# Designing a minibinder for a helix-turn-helix regulator

The target, a helix-turn-helix transcriptional regulator from Actinomycetes: MDLRVAVYVRKMVLRLGVEALLSAVPFVEGTHDCESWNRVEELARAGDIDALIVHESDAHALDDEALELVRRKAKVLVLLEDRHALKILSSGLLVDGLLMEDELTEASLTDALRRITAGEIPMPAVLTRELIERAGAPSPWPLRHRSAQNLTPREMETLGLLAEGLGNKQIARRLQISSHGAKRIVASVLLKLGSPNRTTAVVTAVQAGLITLDREQRPSA

The starting minibinder: MDEKIRELIEAFLESEDEDDFNRRLDELEEKYGRSYFFQMALQGLRVAAFLPAEEAREIFEELIEYAPEKYKEGLREFLKEWEKRRAAA

Predicted complex (target, then binder):
């Protein structure tokens, strides 16, 4: 396997570290140090890269459409700081794998690149533990349910409001519909998720990757 | 201070010339391998050695910002020593 990798890491010292590790990965055929996102898009459209390595801070500076367009052509691996692990889970960022910078080595980078090209989703154990703790689920990543794929746009909106903890009256106000209308949409969401109640529906939705639970997140002193 | 970080700092501050510096860095890379922070620091110092002082300082400040906490104080002491030697030259 000969892998062509783009690197979009704006901070110089972070990028130098990534480039040094990449130079030791035996199946990396070539690398592109991208100074701008336009360069990443150009390479992706041309079919000149198989993978993109991006730092989480640079990924968060992009709108979701920009990254998704690249993901159609290349696998996206995001480098994370440990203190931002919970933030990435709630950000809605769609990626093909995650690596923690504190545990990044030649070996772990090699393994992650091999796994994302094989269709796996590498994820640090710390994120797996946090996802399980927040969702109460054993799975490291939510599994898609067939019924969940059929939620209408209004039902998806309602699911988001349920995850915020809103009741039927509050949902009705937000959607500008009657309370009975909101109750019916909520019931449809529960049915399609196979969930007996609102709490289970929210947990199921997190497990299926339909929503991310928001929490107030403050740096610890 | 971690021994590998101390040796990197010594190579940067004490090398006689560019060839001596690069030789020391190559030896350290062979000795300590390719962990992310070690490579970040090693490559950052390699680049900084050939930059104007203002640009080199930016690299050192980034290294301090992104270094694991256990290395930050040692790197700050390095920056102070480097500044002192520049002022004396």
């Amino acid at each position: 396997m000969d892998l062509r990798v783009a690197v979009y890491v704006r901070k110089m010292v972070l990028r130098l570290g990534v480039e040094a590790l990449l130079s030791a990965v035996p199946f990396v055929e070539g690398t592109h140090d991208c100074e701008s996102w336009n360069r990443v898009e150009e390479l992706a459209r041309a079919g000149d890269i198989d993978a993109l390595i991006v730092h989480e801070s640079d990924a968060h500076a992009l709108d979701d459409e920009a990254l998704e367009l690249v993901r159609r052509k290349a696998k996206v691996l995001v480098l994370l700081e440990d203190r931002h692990a919970l933030k990435i889970l709630s950000s809605g960022l769609l990626v093909d794998g995650l690596l923690m910078e504190d545990e990044l080595t030649e070996a772990s980078l090699t393994d992650a690149l091999r796994r994302i090209t094989a269709g796996e989703i590498p994820m640090p154990a710390v994120l797996t533990r946090e996802l399980i703790e927040r969702a109460g689920a054993p799975s490291p990543w939510p599994l898609r349910h067939r019924s969940a794929q059929n939620l209408t746009p209004r039902e998806m909106e309602t699911l988001g409001l349920l995850a915020e903890g809103l009741g039927n009256k509050q949902i009705a106000r937000r959607l500008q519909i009657s309370s009975h209308g909101a109750k019916r949409i909520v019931a449809s969401v529960l049915l399609k998720l196979g969930s007996p109640n609102r709490t289970t529906a929210v947990v199921t939705a997190v497990q299926a990757g339909l929503i991310t639970l928001d929490r107030e997140q403050r740096p610890s002193a | 201070m971690d021994e590998k970080i101390r040796e990197l700092i010594e190579a940067f501050l004490e090398s006689e010339d560019e060839d001596d510096f690069n030789r020391r860095l190559d030896e350290l890379e062979e000795k300590y391998g390719r962990s992310y922070f070690f490579q970040m620091a090693l490559q950052g110092l390699r680049v900084a050695a050939f930059l104007p002082a203002e640009e080199a300082r930016e690299i050192f400040e980034e290294l301090i910002e992104y270094a694991p906490e256990k290395y930050k104080e040692g790197l700050r002491e390095f920056l102070k020593e480097w500044e002192k030697r520049r002022a004396a030259a």

The site centres on a largely nonpolar helical stretch of the target, M12 to A24, with K11, E101, L104 and E106 nearby. The binder meets it with its third and fourth helices and the loop holding R34.

All structures and outcomes here are computed, not measured. Each trial alters the reference, the best design so far, and substitutions always refer to the binder.

## Trial 1

Problem: D20S changes a second-helix residue with no steady target contact, and S35T a loop serine that grazes target L21 and L104. Which way does predicted affinity move?

Solution: Upward, and this becomes the reference. S20 stays off the interface, while T35 rests against target T105. Threonine's extra methyl group may improve the fit, though either substitution could be responsible.

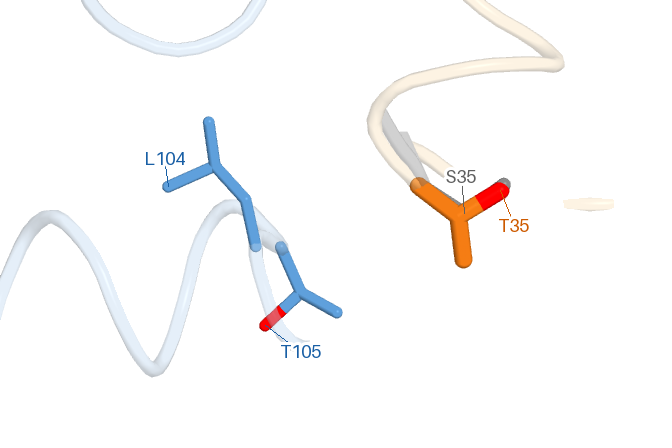
S35T beside target L104 and T105, with the old side chain gray, the new one orange and target residues blue. Throughout, dashed lines are the polar contacts of just the one model drawn; the text follows the consensus of the predictions, so the two can differ.

## Trial 2

Problem: Binder Q43 lies against target L16 and A20, and Y66 against target K11 and L14. Is the design predicted to bind worse after Q43I and Y66F?

Solution: Yes, far worse, so the reference stays. No reliable bound arrangement emerges. Branched isoleucine may fit poorly, or the tyrosine hydroxyl may matter.

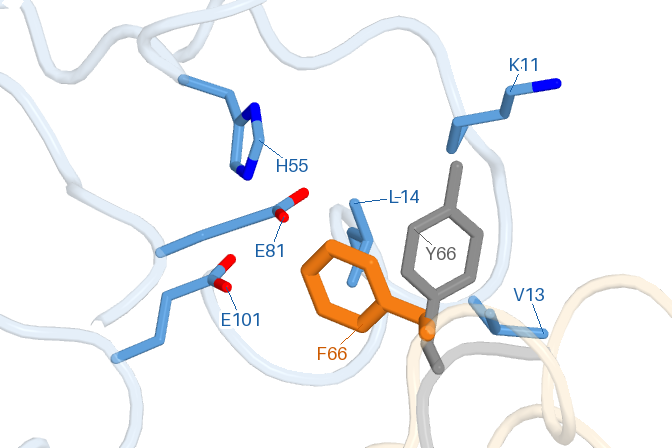
Y66F overlaid on the reference pose, near target K11, V13 and L14.

## Trial 3

Problem: Binder R34 hydrogen-bonds to the backbones of target A20 and E106 and touches A24 and E106, while T35 meets target T105. Is there any predicted binding penalty from R34E with T35V?

Solution: Yes, a large one, and both are dropped. The binder's placement becomes uncertain. Glutamate may be repelled by target E106, although valine's lack of a hydroxyl could also contribute.

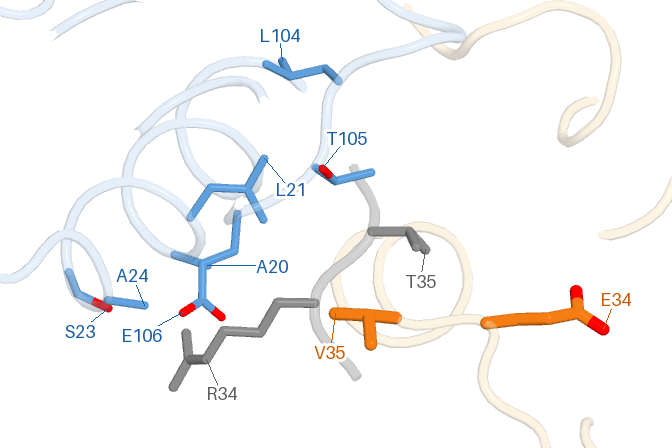
R34E and T35V overlaid on the reference pose, near target A20, A24, T105 and E106.

## Trial 4

Problem: Binder Q39 touches target A20 and L21, and L63 touches target V13. What is the net effect of Q39R and L63F on modelled binding?

Solution: A large net loss, leaving the reference unchanged. The complex cannot be modelled with confidence. Both replacements are bigger and may crowd the target helix, and arginine brings charge to a nonpolar patch.

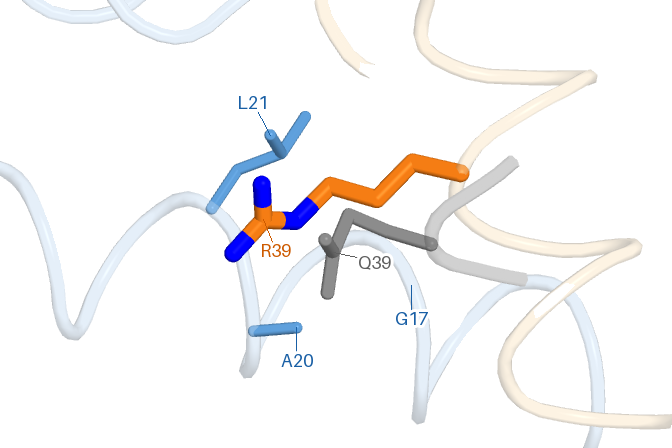
Q39R beside target G17, A20 and L21.

## Trial 5

Problem: Q39Y and Q43F put rings in place of the glutamines covering target L16, A20 and L21. In which direction does expected affinity go?

Solution: Steeply downward, and neither is kept. No convincing docking is found. Rings often suit nonpolar surfaces, but these may be too bulky for the space between the helices.

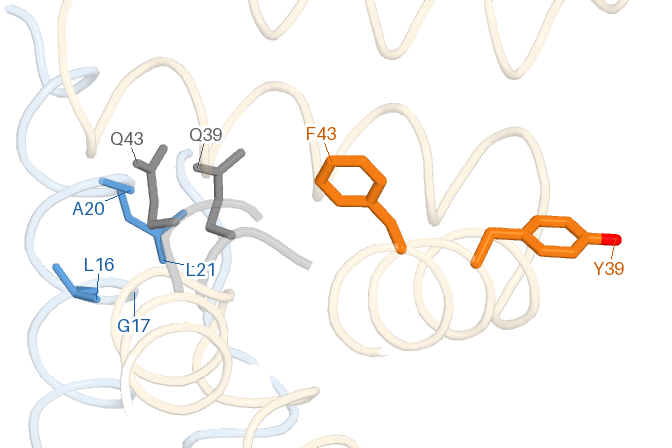
Q39Y and Q43F overlaid on the reference pose, near target L16, G17, A20 and L21.

## Trial 6

Problem: Binder M40 sits against target V13 and L14, and L63 against V13. With M40P and L63M, is this predicted to be a worse binder than the reference?

Solution: Yes, much worse, so the pair is discarded. The model has no dependable position for the binder. Proline lacks a backbone NH and could distort the third helix, though L63M is not tested separately.

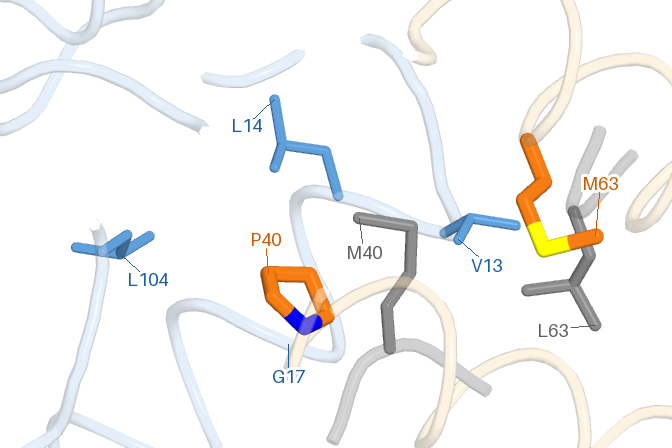
M40P and L63M near target V13, L14, G17 and L104.

## Trial 7

Problem: Binder Q43 contacts target L16 and A20, and I59 contacts target M12. Do Q43K and I59L carry a computed binding penalty?

Solution: Yes, a heavy one, and the reference stands. How the partners meet is left unresolved. Lysine's charge may be unwelcome beside target L16, or leucine's different branching may fit M12 poorly.

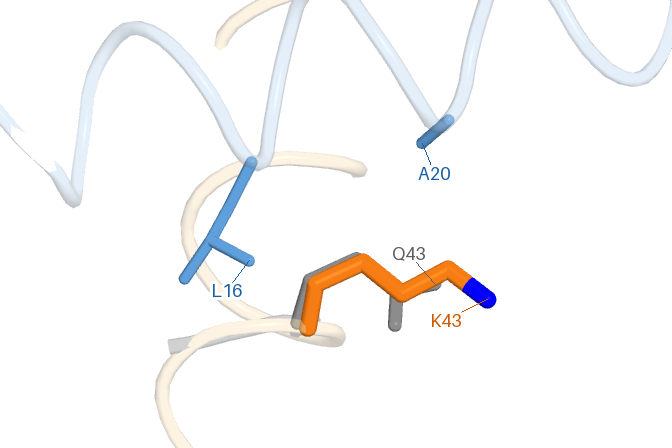
Q43K beside target L16 and A20.

## Trial 8

Problem: Binder Y36 nestles among target L14, G17, V18, L21, E101 and L104. Its hydroxyl hydrogen-bonds to the L14 backbone, and its own backbone bonds to that of L104. What net effect is predicted for Y36F?

Solution: A net gain in binding, giving a new reference. F36 loses the hydrogen bond to L14 but keeps everything else. This mostly nonpolar pocket seems to value the ring, while the hydroxyl's bond may not repay the cost of shedding water.

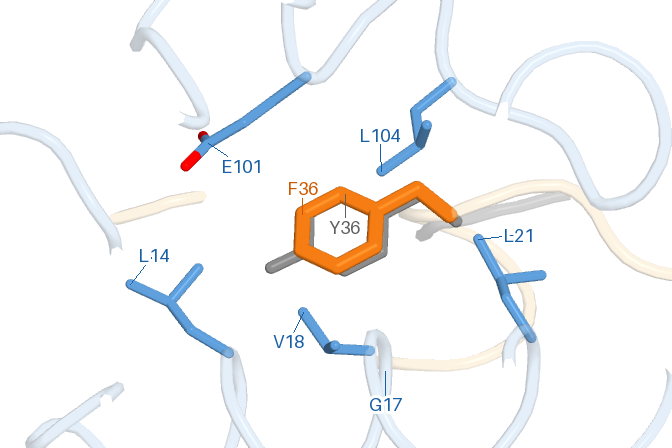
Y36F among target L14, G17, V18, L21, E101 and L104.

## Trial 9

Problem: Binder E62 touches target V13 and hydrogen-bonds to its backbone, and L63 also leans on V13. Where do E62M and L63Q take predicted affinity?

Solution: Far downward, so neither carries forward. No trustworthy complex results. Methionine cannot be expected to replace that hydrogen bond, and glutamine makes a nonpolar contact polar; either could matter.

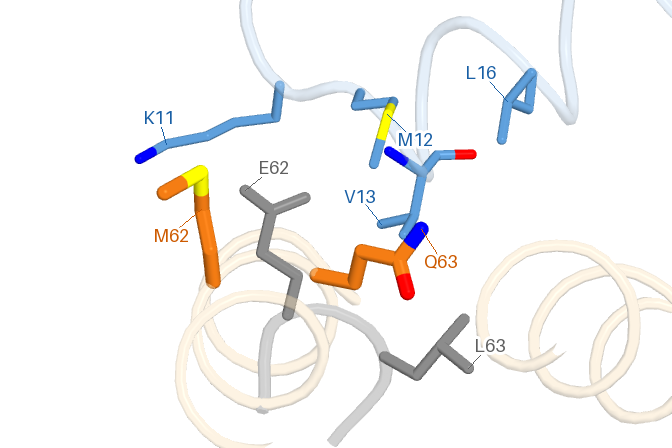
E62M and L63Q overlaid on the reference pose, near target M12, V13 and L16.

## Trial 10

Problem: Binder F36 fills the pocket lined by target L14, V18, L21 and L104. Is binding expected to be worse after F36D?

Solution: Yes, far worse, and F36 stays. The binder has no well-defined placement. Aspartate probably leaves the pocket underfilled while burying a negative charge near target E101.

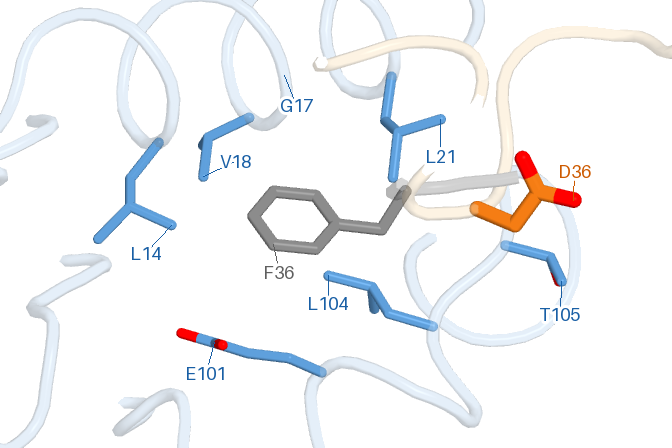
F36D overlaid on the reference pose, near target L14, V18, L21, E101 and L104.

## Trial 11

Problem: F36E puts a longer acidic side chain into the same pocket, where the ring also touches target G17 and E101. Any predicted binding penalty?

Solution: Yes, a severe one, so the reference holds. The docking is again unreliable. Extra length apparently cannot make up for a buried charge and a missing ring.

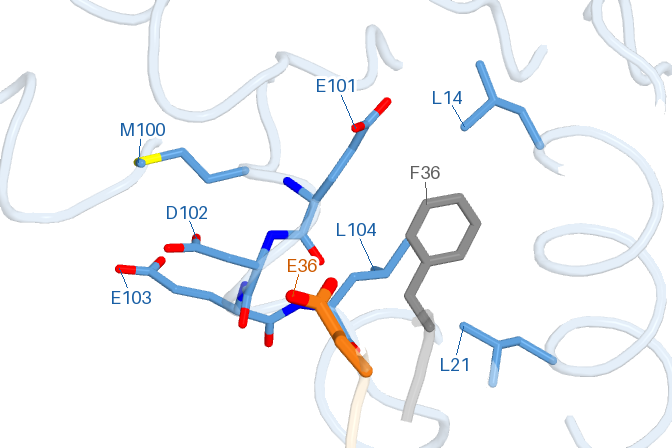
F36E overlaid on the reference pose, near target L14, L21, E101 and L104.

## Trial 12

Problem: F36G removes the side chain from that pocket, and E62Q makes an amide of the acid bonded to the target's V13 backbone. What is the net computed effect on binding?

Solution: A large net loss, and both are set aside. The model cannot settle on a bound geometry. Glycine would empty the pocket and may loosen the helix, so the result says little about E62Q itself.

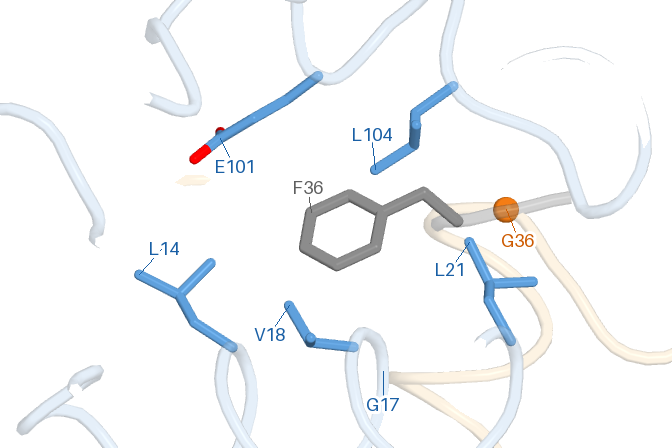
F36G overlaid on the reference pose, near target L14, V18, L21 and L104.

## Trial 13

Problem: Neither binder F12, in the first helix, nor A41, in the third, steadily touches the target. Which way does modelled affinity move with F12Y and A41V?

Solution: Upward, making this the reference. Neither new residue contacts the target, but binder F37 now rests against target E101 and D102. Altered packing within the binder may reposition F37, though the substitutions' separate roles are unknown.

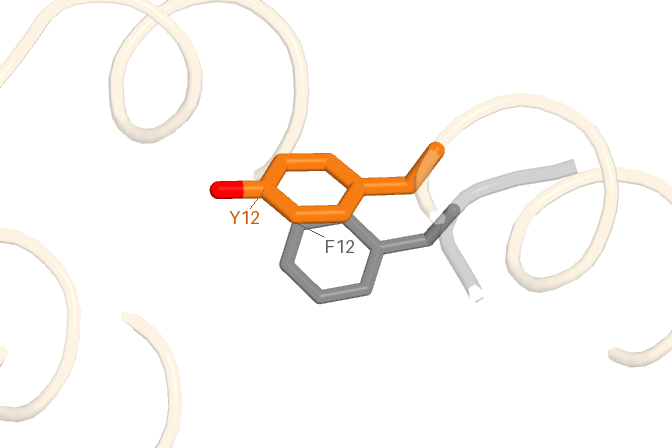
F12Y, with no target residue close enough to be drawn.

## Trial 14

Problem: Binder R34 still hydrogen-bonds to the target's A20 and E106 backbones and touches A24 and E106, while A87, in the fifth helix, makes no steady contact. Is predicted binding worse after R34K and A87G?

Solution: No, it is about the same, and the reference is retained. K34 keeps the A24 contact and the backbone bond to E106, but loses the A20 bond and the packing against E106. G87 stays off the target. A long, positive side chain may be enough here.

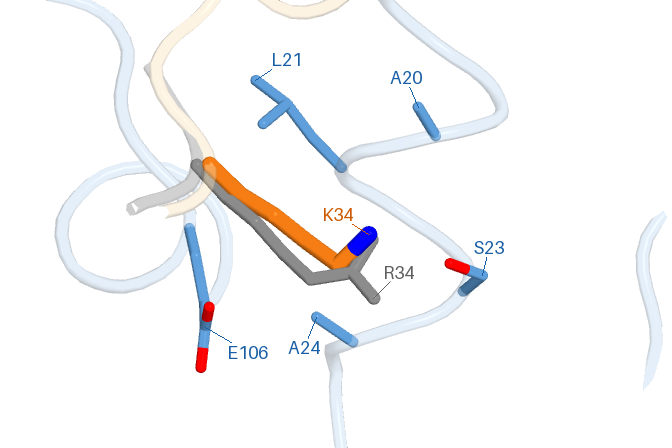
R34K near target A20, A24 and E106.

## Trial 15

Problem: Binder M40 now touches target V13, and Y66 covers target K11, V13 and L14. Should a binding penalty be expected from M40K and Y66E?

Solution: Yes, a large one is predicted, and neither is adopted. No credible binding mode appears. Glutamate could in principle pair with target K11, but both substitutions bring charge to the nonpolar surface around V13, a likely cost.

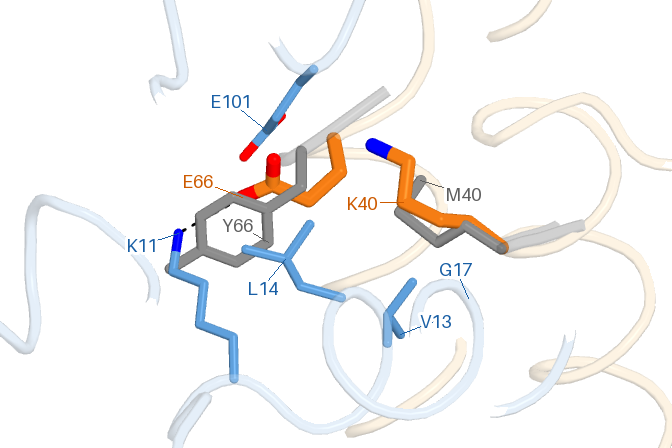
Y66E and M40K near target K11, V13 and L14.

## Trial 16

Problem: Binder F36 now also reaches target L79 in its pocket, and Q39 lies on target A20 and L21. What net effect do F36Y and Q39M have on predicted binding?

Solution: Essentially none, so the reference remains. Y36 regains its hydrogen bond to the target's L14 backbone, M39 keeps glutamine's contacts, and binder R34 loses touch with target A24. Either ring seems to fit, although Q39M could be offsetting a cost from the hydroxyl.

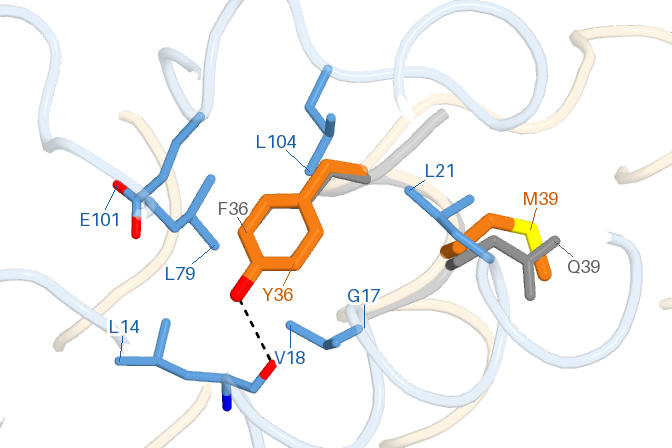
F36Y and Q39M near target L14, V18, L21, L79 and L104.

## The final design

The best design overall comes from trial 13: MDEKIRELIEAYLESEDEDSFNRRLDELEEKYGRTFFFQMVLQGLRVAAFLPAEEAREIFEELIEYAPEKYKEGLREFLKEWEKRRAAA

It carries F12Y, D20S, S35T, Y36F and A41V. It is predicted to bind far better than the starting design, with a confidently modelled interface.

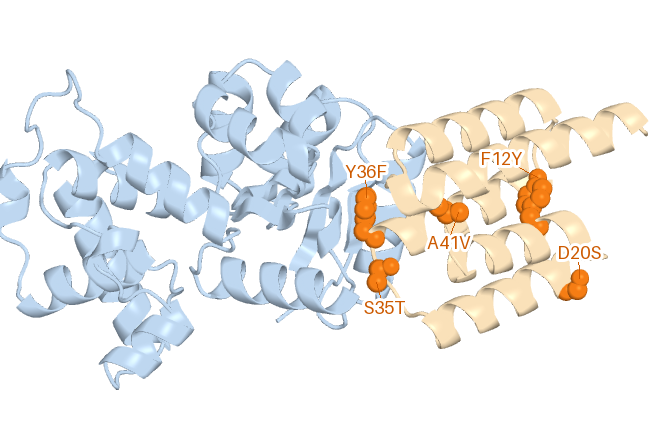
The final complex, with the target pale blue, the binder pale orange and side chains that differ from the start as orange spheres.

## What this target wants

The predictions favor an aromatic ring at binder position 36, in the pocket around target L14, V18, L21 and L104. Phenylalanine beats tyrosine when compared alone, and acids fare very badly. Nearby, the favored arrangement has arginine or lysine at 34 by target A24 and E106, T35 on target T105, and F37 against target E101 and D102.

Along the target helix, the predictions favor uncharged, unbranched side chains over L16, A20 and L21: glutamine at binder 43, and glutamine or perhaps methionine at 39. Binder M40, I59, L63 and Y66 provide nonpolar cover for target K11 to L14, while E62 hydrogen-bonds to the V13 backbone.

The designs predicted to suffer suggest avoiding an acid at 34, added bulk or charge against the nonpolar helix, and proline or glycine in the binder's third helix. These warnings rest largely on paired substitutions, so they are less certain than the need for a ring at 36.